# A nanobody against a bacterial TPM domain-containing protein

A tryptophan on a β-strand marks this site on a bacterial TPM domain-containing protein. Nearby strands offer nonpolar side chains and backbone hydrogen-bonding groups, while helices add charged and polar residues. Every structure and binding outcome described here is computed, and none is measured.

Target sequence: MRQALLVLLVCLCLPSAADAQRLHKEKWYQEQWCSEHGGQAEVVLSDSTRADCITATHAVEHDFGPKWAEAIGQALYYSLQTGKRAGIVLILEDQRDRVYWLRLNSTIQHFKLPIDTWAIGAGAVN

Starting nanobody (VHH): QVQLQESGGGLVQPGGSLRLSCAASGFTLSFAVMSWVRQAPGEGREWVSSIELIFGDIYYADSVKGRFTIARDNVKNTLYLLMDSLKSDDTAVYYCARRDGQYNRGKYDYWGQGTQVTVSS

Structure prediction before any mutation:
């Protein structure tokens, strides 16, 4: 039992920390961004859905880069529900995610969608 | 409570070198666009260098290219400006400035108090 626990602890600490596919969960980024912008996190709306962050001016969705297209629909819907301007914080943890930032913003600009966007990320790791 | 504190300024001879530091607190440095901006006596503010902390894209004003290097230390949450081959025209107060990662917005929302750099013989 003690040897199995020690082996489990070593396996969990070493390979899991080194092999993590995401640097942080979505909520970690959401809490940082929302707090910095004076927003209220995890707001339950009248239809029982939950908006990620409501600021004085925006209803803001937080999504990882690959979900850039889905974020557009969600942001517009929560803008409709709140009467606030739509916002997207796109979470970009990897240099490969640069393409999603470009796709998001080029789509918004081309169709003149009423959405403001922010990028957030963990930065380069050694 | 975002705070920026510059240090490392001083008096240096032409051709000399300095390293400026900008210690950041109240936010993660990689979540923002960070810039160095300088102001010479009696003049307006002049942009010097920026780093996009998400992807690490680096930009320099033409007047400092090849002489200045912007860098960051995510562990210390500190931004640096390494200045080489200093000229009298580089004499100014150097400010660290931040804006969030909002697309297509250029306004800085936080400024440090500045550090004086004086290049004179």
């Amino acid at each position: 039992m003690r040897q199995a626990l020690l082996v489990l602890l070593v396996c969990l600490c070493l390979p899991s920390a080194a092999d993590a596919q995401r640097l942080h969960k979505e909520k970690w980024y959401q809490e940082q961004w929302c707090s910095e912008h004076g927003g209220q996190a995890e707001v339950v709306l009248s239809d029982s859905t939950r908006a990620d962050c409501i600021t004085a001016t925006h209803a803001v969705e937080h999504d990882f880069g690959p979900k850039w297209a889905e974020a557009i629909g969600q942001a517009l819907y929560y803008s409709l529900q709140t009467g606030k301007r739509a916002g997207i914080v796109l979470i970009l943890e990897d240099q490969r995610d640069r393409v999603y930032w470009l796709r998001l913003n080029s789509t918004i600009q081309h169709f003149k969608l009423p959405i403001d966007t922010w990028a957030i990320g963990a930065g380069a790791v050694n | 409570q975002v705070q920026l504190q510059e240090s490392g300024g001083g008096l240096v001879q032409p051709g000399g070198s300095l390293r400026l530091s900008c210690a950041a607190s109240g936010f993660t440095l990689s979540f923002a666009v960070m810039s160095w901006v300088r102001q010479a006596p009696g003049e307006g503010r002049e942009w010097v260098s920026s780093i996009e902390l998400i992807f690490g894209d680096i930009y320099y004003a033409d007047s400092v290219k090849g002489r200045f290097t912007i860098a960051r230390d995510n562990v210390k949450n500190t931004l640096y400006l390494l200045m080489d081959s200093l000229k009298s025209d580089d004499t100014a107060v150097y400010y660290c400035a931040r804006r969030d990662g909002q697309y297509n917005r250029g306004k800085y929302d936080y400024w440090g108090q500045g550090t004086q750099v004086t290049v004179s013989s």

Numbering is sequential along each chain, with no antibody scheme. In the starting model, the binder's CDR3 loop lies against that tryptophan, target W118. CDR2 covers target L92, and CDR1 meets target Q32, I120 and G121. Each mutant is made from and compared with the reference, the best design so far, which is initially the starting nanobody.

## The helical flanks

Mutant 1 combines T28->R in CDR1 with R98->K in CDR3, and predicted binding is much weaker. In the reference, binder T28 only grazes target Q32, while binder R98 forms a salt bridge with target E36. Lysine keeps the charge but has less reach than arginine. The mutant has no reliable placement, however, and either change could be responsible.

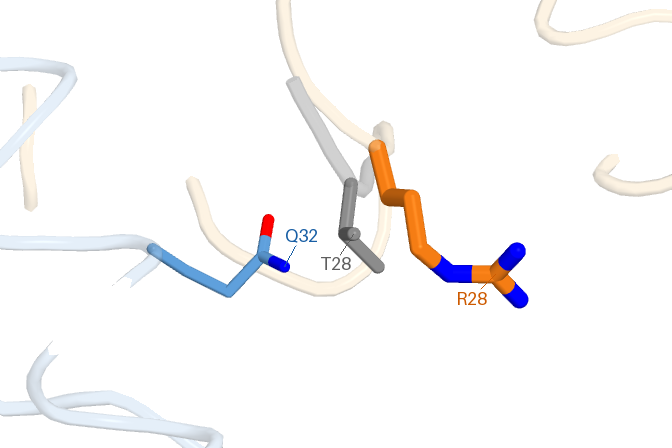
Binder T28->R near target Q32, with the old side chain gray, the new one orange and target residues blue. Throughout, dashed lines are the polar contacts of just the one model drawn; a bond that most other predictions lack is treated as absent in the text.

Mutant 2 makes F55->E in CDR2, and the modelled interaction gets much weaker. Binder F55 rests against target L92, Q95, D97 and R98, and its backbone hydrogen-bonds to Q95. The glutamate's position is uncertain, but it probably costs the ring's packing and brings a negative charge near target D97.

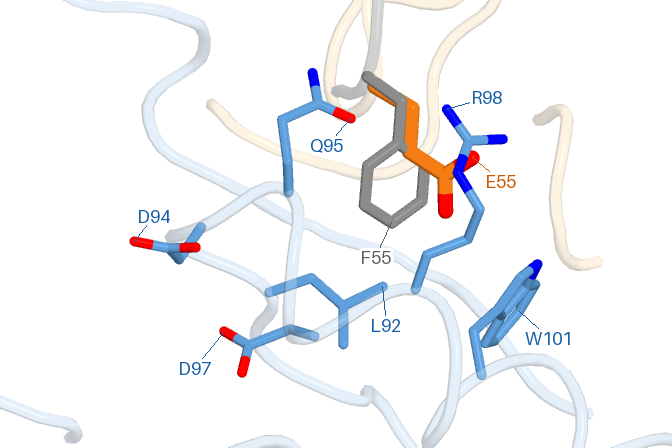
Binder F55->E, overlaid on the reference pose among target L92, Q95, D97 and R98.

## CDR3 and the target strand

Mutant 3 pairs F55->Y with G101->H in CDR3, a combination predicted to be strongly deleterious. Tyrosine adds a hydroxyl to the ring beside target L92. Histidine adds bulk where binder G101 makes a backbone hydrogen bond with the backbone of target A119. Crowding at either position is plausible, though no dependable complex emerges to show it.

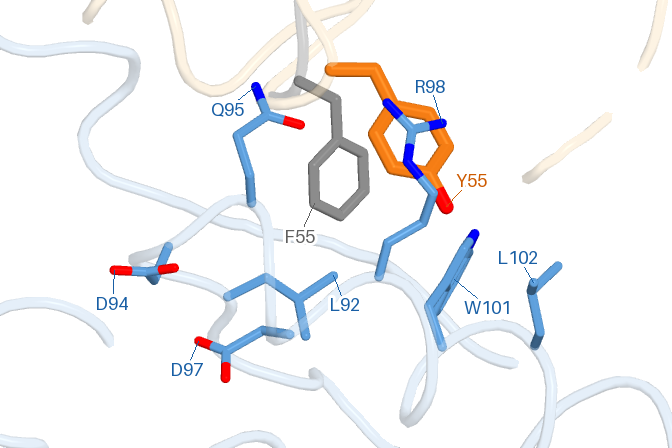
Binder F55->Y, superimposed on the reference pose beside target L92, Q95 and R98.

With R99->S and Q102->N, both in CDR3, mutant 4 has weaker predicted binding. Binder R99 has no persistent target contact, while binder Q102 lies against target W118. The new contacts are unresolved, so a change in loop shape cannot be separated from a loss of packing.

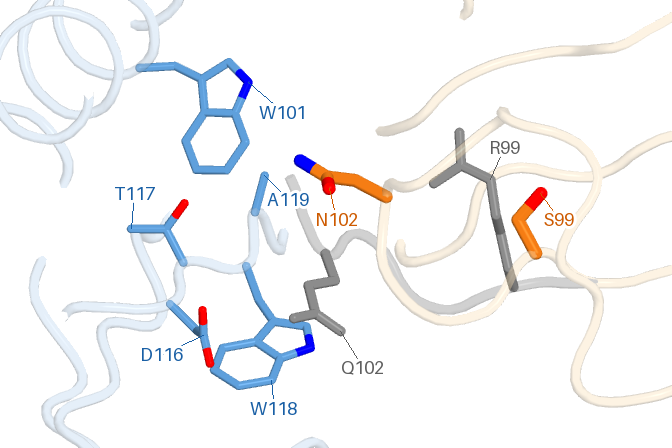
Binder R99->S and Q102->N, placed on the reference pose near target T117, W118 and A119.

Mutant 5 carries G101->Y alone, and predicted binding is much weaker. The glycine's backbone pairing with target A119 gives way to an ill-defined complex. Glycine can approach a strand closely and adopt backbone angles that other residues resist, so tyrosine may be too large or too restrictive.

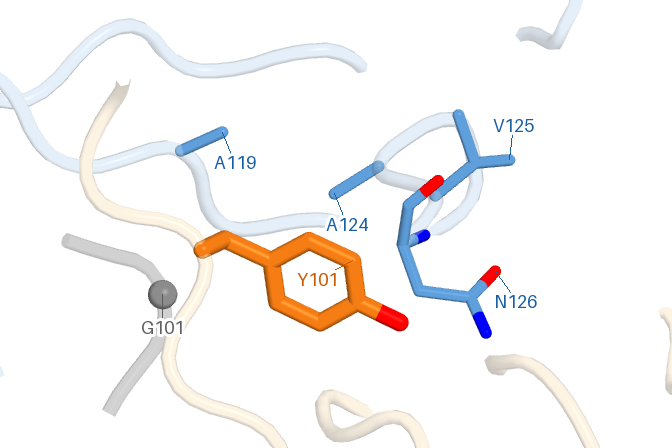
Binder G101->Y with target A119, A124, V125 and N126.

Mutant 6 brings together F31->L in CDR1 with D100->S and Y103->N in CDR3, and the modelled interaction gets far weaker. Binder F31 sits against target W28, Y29, Q32, I120 and G121, and binder D100 hydrogen-bonds to target H37 and W118. Binder Y103 touches target W101, N105 and Q109 and pairs with the backbone of target T117. All three replacements are smaller and may reduce contact, but their placement and separate effects are unknown.

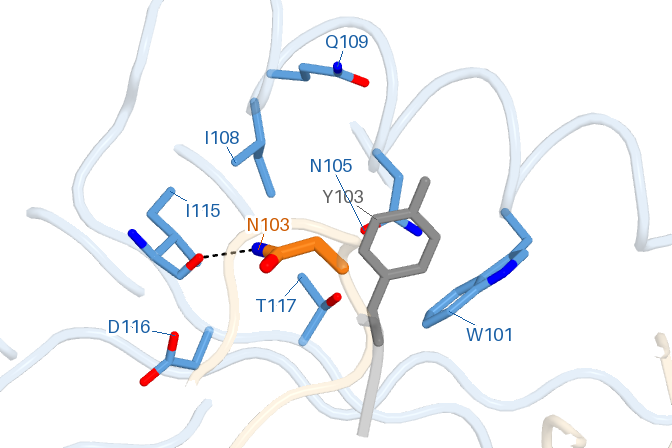
Binder Y103->N among target W101, N105, Q109 and T117.

In mutant 7, Y103->V alone is predicted to be deleterious. Valine cannot be positioned with confidence, but it probably fails to span the surface that tyrosine covers on target W101, N105 and Q109. The ring thus appears useful in this version of the loop.

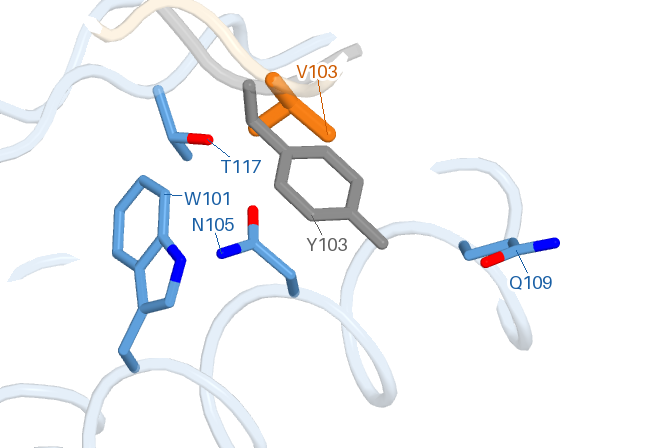
Binder Y103->V facing target W101, N105, Q109 and T117.

Mutant 8 combines R98->E with Y103->N, and predicted binding is much weaker. Reversing the charge of binder R98 could turn attraction to target E36 into repulsion, while asparagine removes the ring beside target W101. Without a trustworthy structure, both remain inferences. The starting nanobody is still the reference.

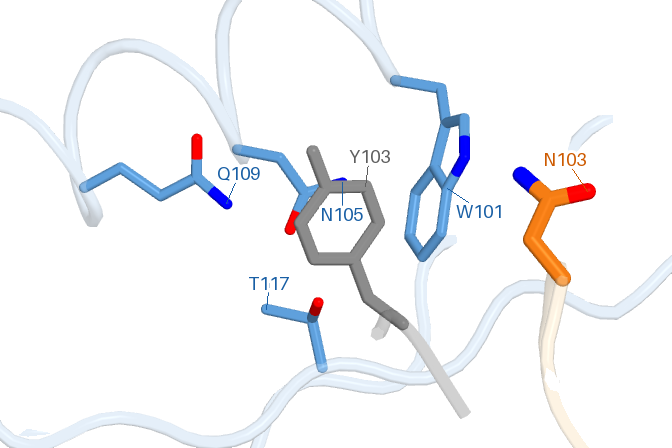
Binder Y103->N, overlaid on the reference pose by target W101, N105, Q109 and T117.

## Around target I120 and G121

Mutant 9 makes S30->N and F31->Y in CDR1, and the modelled interaction gets stronger. Binder S30 hydrogen-bonds to the backbone of target G121 and A122. Its replacement packs against both, hydrogen-bonds to the G121 backbone and adds a bond to target Q32. Binder Y31 keeps the contact with target I120 and trades the phenylalanine's other contacts for packing and a hydrogen bond with target E36.

The new polar contacts plausibly outweigh the losses, which include the packing of binder D100 against target H37. Neither change can be credited alone, and both enter the reference.

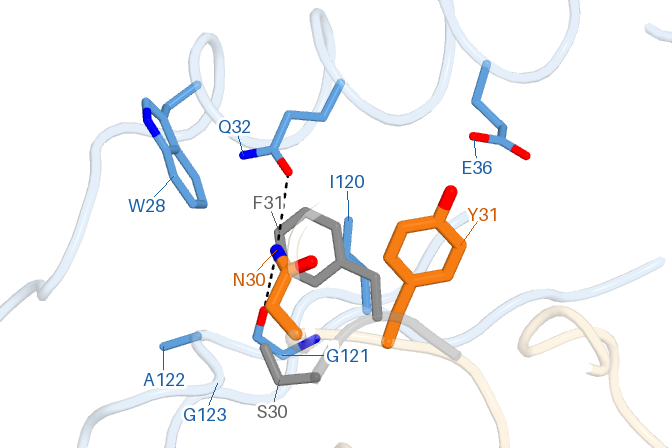
Binder S30->N and F31->Y with target Q32, E36, I120, G121 and A122.

In mutant 10, I54->R in CDR2 is predicted to be strongly deleterious. Binder I54 covers a largely nonpolar patch of target L92, A119, I120 and G121. The mutant finds no clear binding arrangement, probably because a long, charged side chain is costly to bury there.

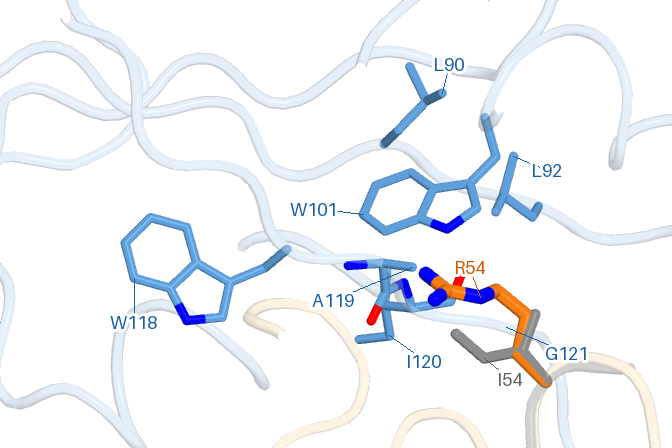
Binder I54->R, superimposed on the reference pose near target L92, A119, I120 and G121.

## The CDR3 loop and the nonpolar patch

Mutant 11 carries N104->G in CDR3, and predicted binding is stronger. Neither residue makes a lasting target contact, so direct contacts do not explain the gain. Neighbouring binder Y103 acquires a hydrogen bond to target Q109, suggesting that glycine lets the loop settle differently. The change joins N30 and Y31 in the reference.

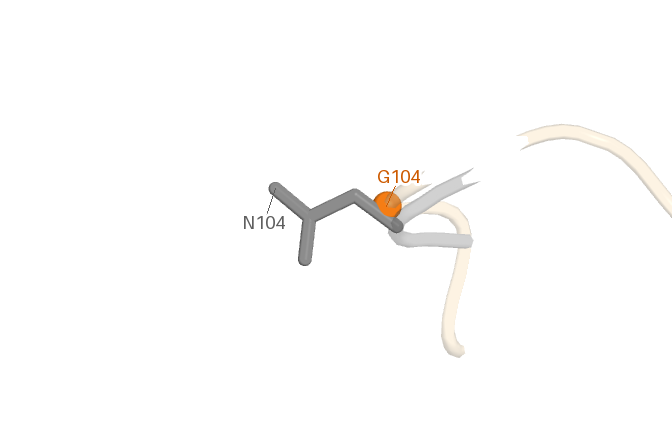
Binder N104->G, with no target residue close enough to draw.

With I54->Y and F55->Y in CDR2, mutant 12 gives a much weaker modelled interaction. Both original side chains lean on target L92. Two adjacent tyrosines may overfill that space or bury unpaired hydroxyls, although their contacts cannot be established.

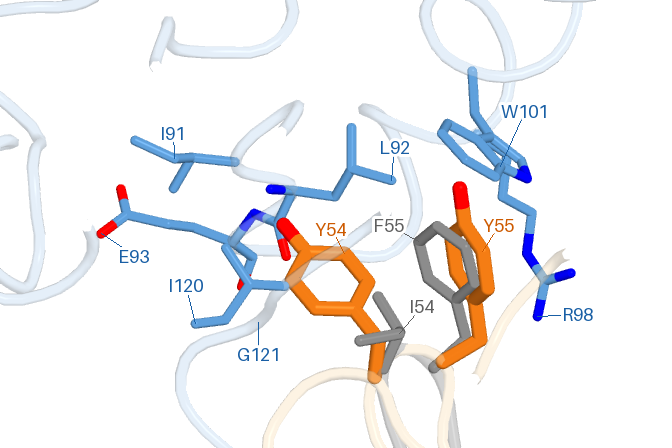
Binder I54->Y and F55->Y, placed on the reference pose beside target L92, R98 and I120.

Mutant 13 combines I54->V, Q102->N and Y103->V, and predicted binding is stronger. Binder V54 keeps the packing against target L92, A119 and I120 but leaves G121. Binder N102 exchanges the glutamine's packing on target W118 for hydrogen bonds to target N105 and T117, including a backbone pairing with T117 like the one Y103 made. Binder V103 retains none of the tyrosine's steady contacts.

Elsewhere, binder T28 gains hydrogen bonds to target E36 as binder R98 loses its salt bridge, and binder N30 shifts its packing from target G121 and A122 to I120. Y103->V alone and Q102->N with R99->S both weakened predicted binding in the starting nanobody, so context matters. Perhaps N102 takes over the tyrosine's anchoring role, but no mutant isolates this. All three changes enter the reference.

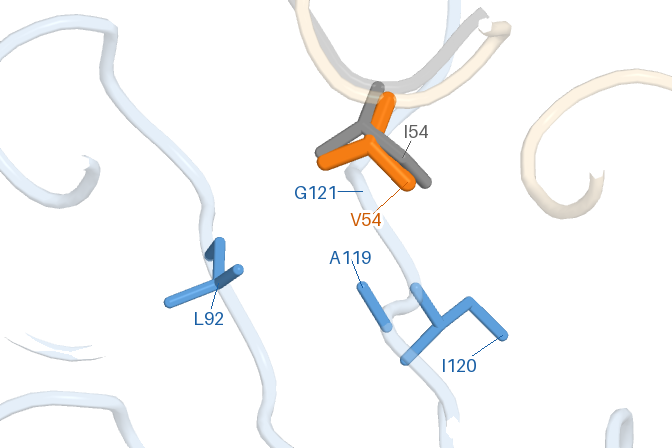
Binder I54->V against target L92, A119, I120 and G121.

In mutant 14, V54->S, F55->D and G101->M are together predicted to be strongly deleterious. The CDR2 changes put polar groups where nonpolar side chains covered target L92. Binder G101 now only brushes target T117 and W118, yet methionine could still crowd the loop. The complex is too uncertain to distinguish these effects.

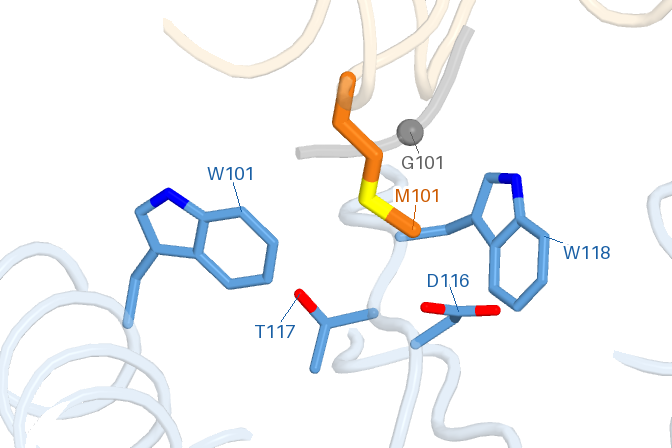
Binder G101->M, overlaid on the reference pose near target W101, T117 and W118.

## The polar contacts

Mutant 15 makes G26->Y in CDR1, D57->S in CDR2 and N102->G in CDR3, and the modelled interaction gets much weaker. Binder G26 scarcely reaches target E36, binder D57 forms a salt bridge with target R98, and binder N102 hydrogen-bonds to target N105 and T117. Losing the charge and the amide is a plausible cause, but the mutant's geometry is unresolved and the tyrosine may also contribute.

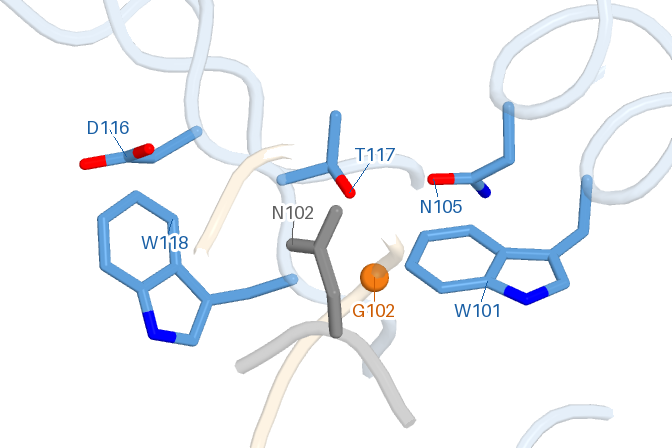
Binder N102->G with target N105, T117 and W118.

## The interface as a whole

The best design is mutant 13, whose predicted binding is much stronger than that of the starting nanobody. It carries S30->N, F31->Y, I54->V, Q102->N, Y103->V and N104->G.

Final sequence: QVQLQESGGGLVQPGGSLRLSCAASGFTLNYAVMSWVRQAPGEGREWVSSIELVFGDIYYADSVKGRFTIARDNVKNTLYLLMDSLKSDDTAVYYCARRDGNVGRGKYDYWGQGTQVTVSS

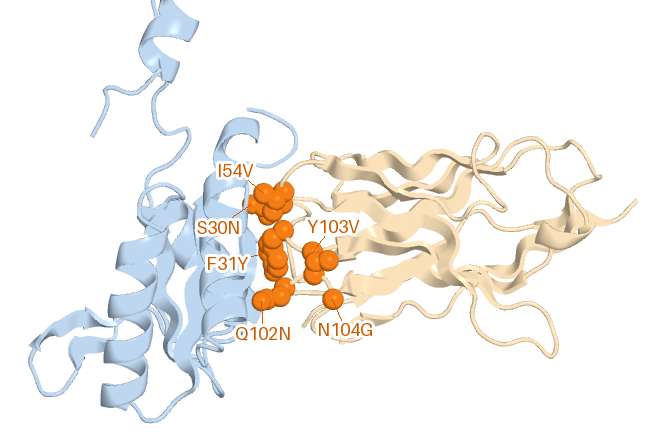
The final complex, with the target pale blue, the binder pale orange and side chains that differ from the start as orange spheres.

The predictions favor a nonpolar CDR2 contact supported by polar ones. Binder position 54 suits a compact branched side chain over target L92, A119 and I120, with phenylalanine at 55 and an aspartate at 57 to meet target R98. In CDR1, they favor hydrogen-bonding groups: binder T28 and Y31 for target E36, and binder N30 for target Q32 and G121. In CDR3, binder D100 bonds to target H37 and binder N102 to target N105 and T117, with glycine favored at binder positions 101 and 104.

The predictions argue against charge or extra bulk at binder positions 54 and 55, and against large side chains at 101. They also disfavor removing the ring at binder position 103, except in a setting where a neighbour anchors the loop to the target strand.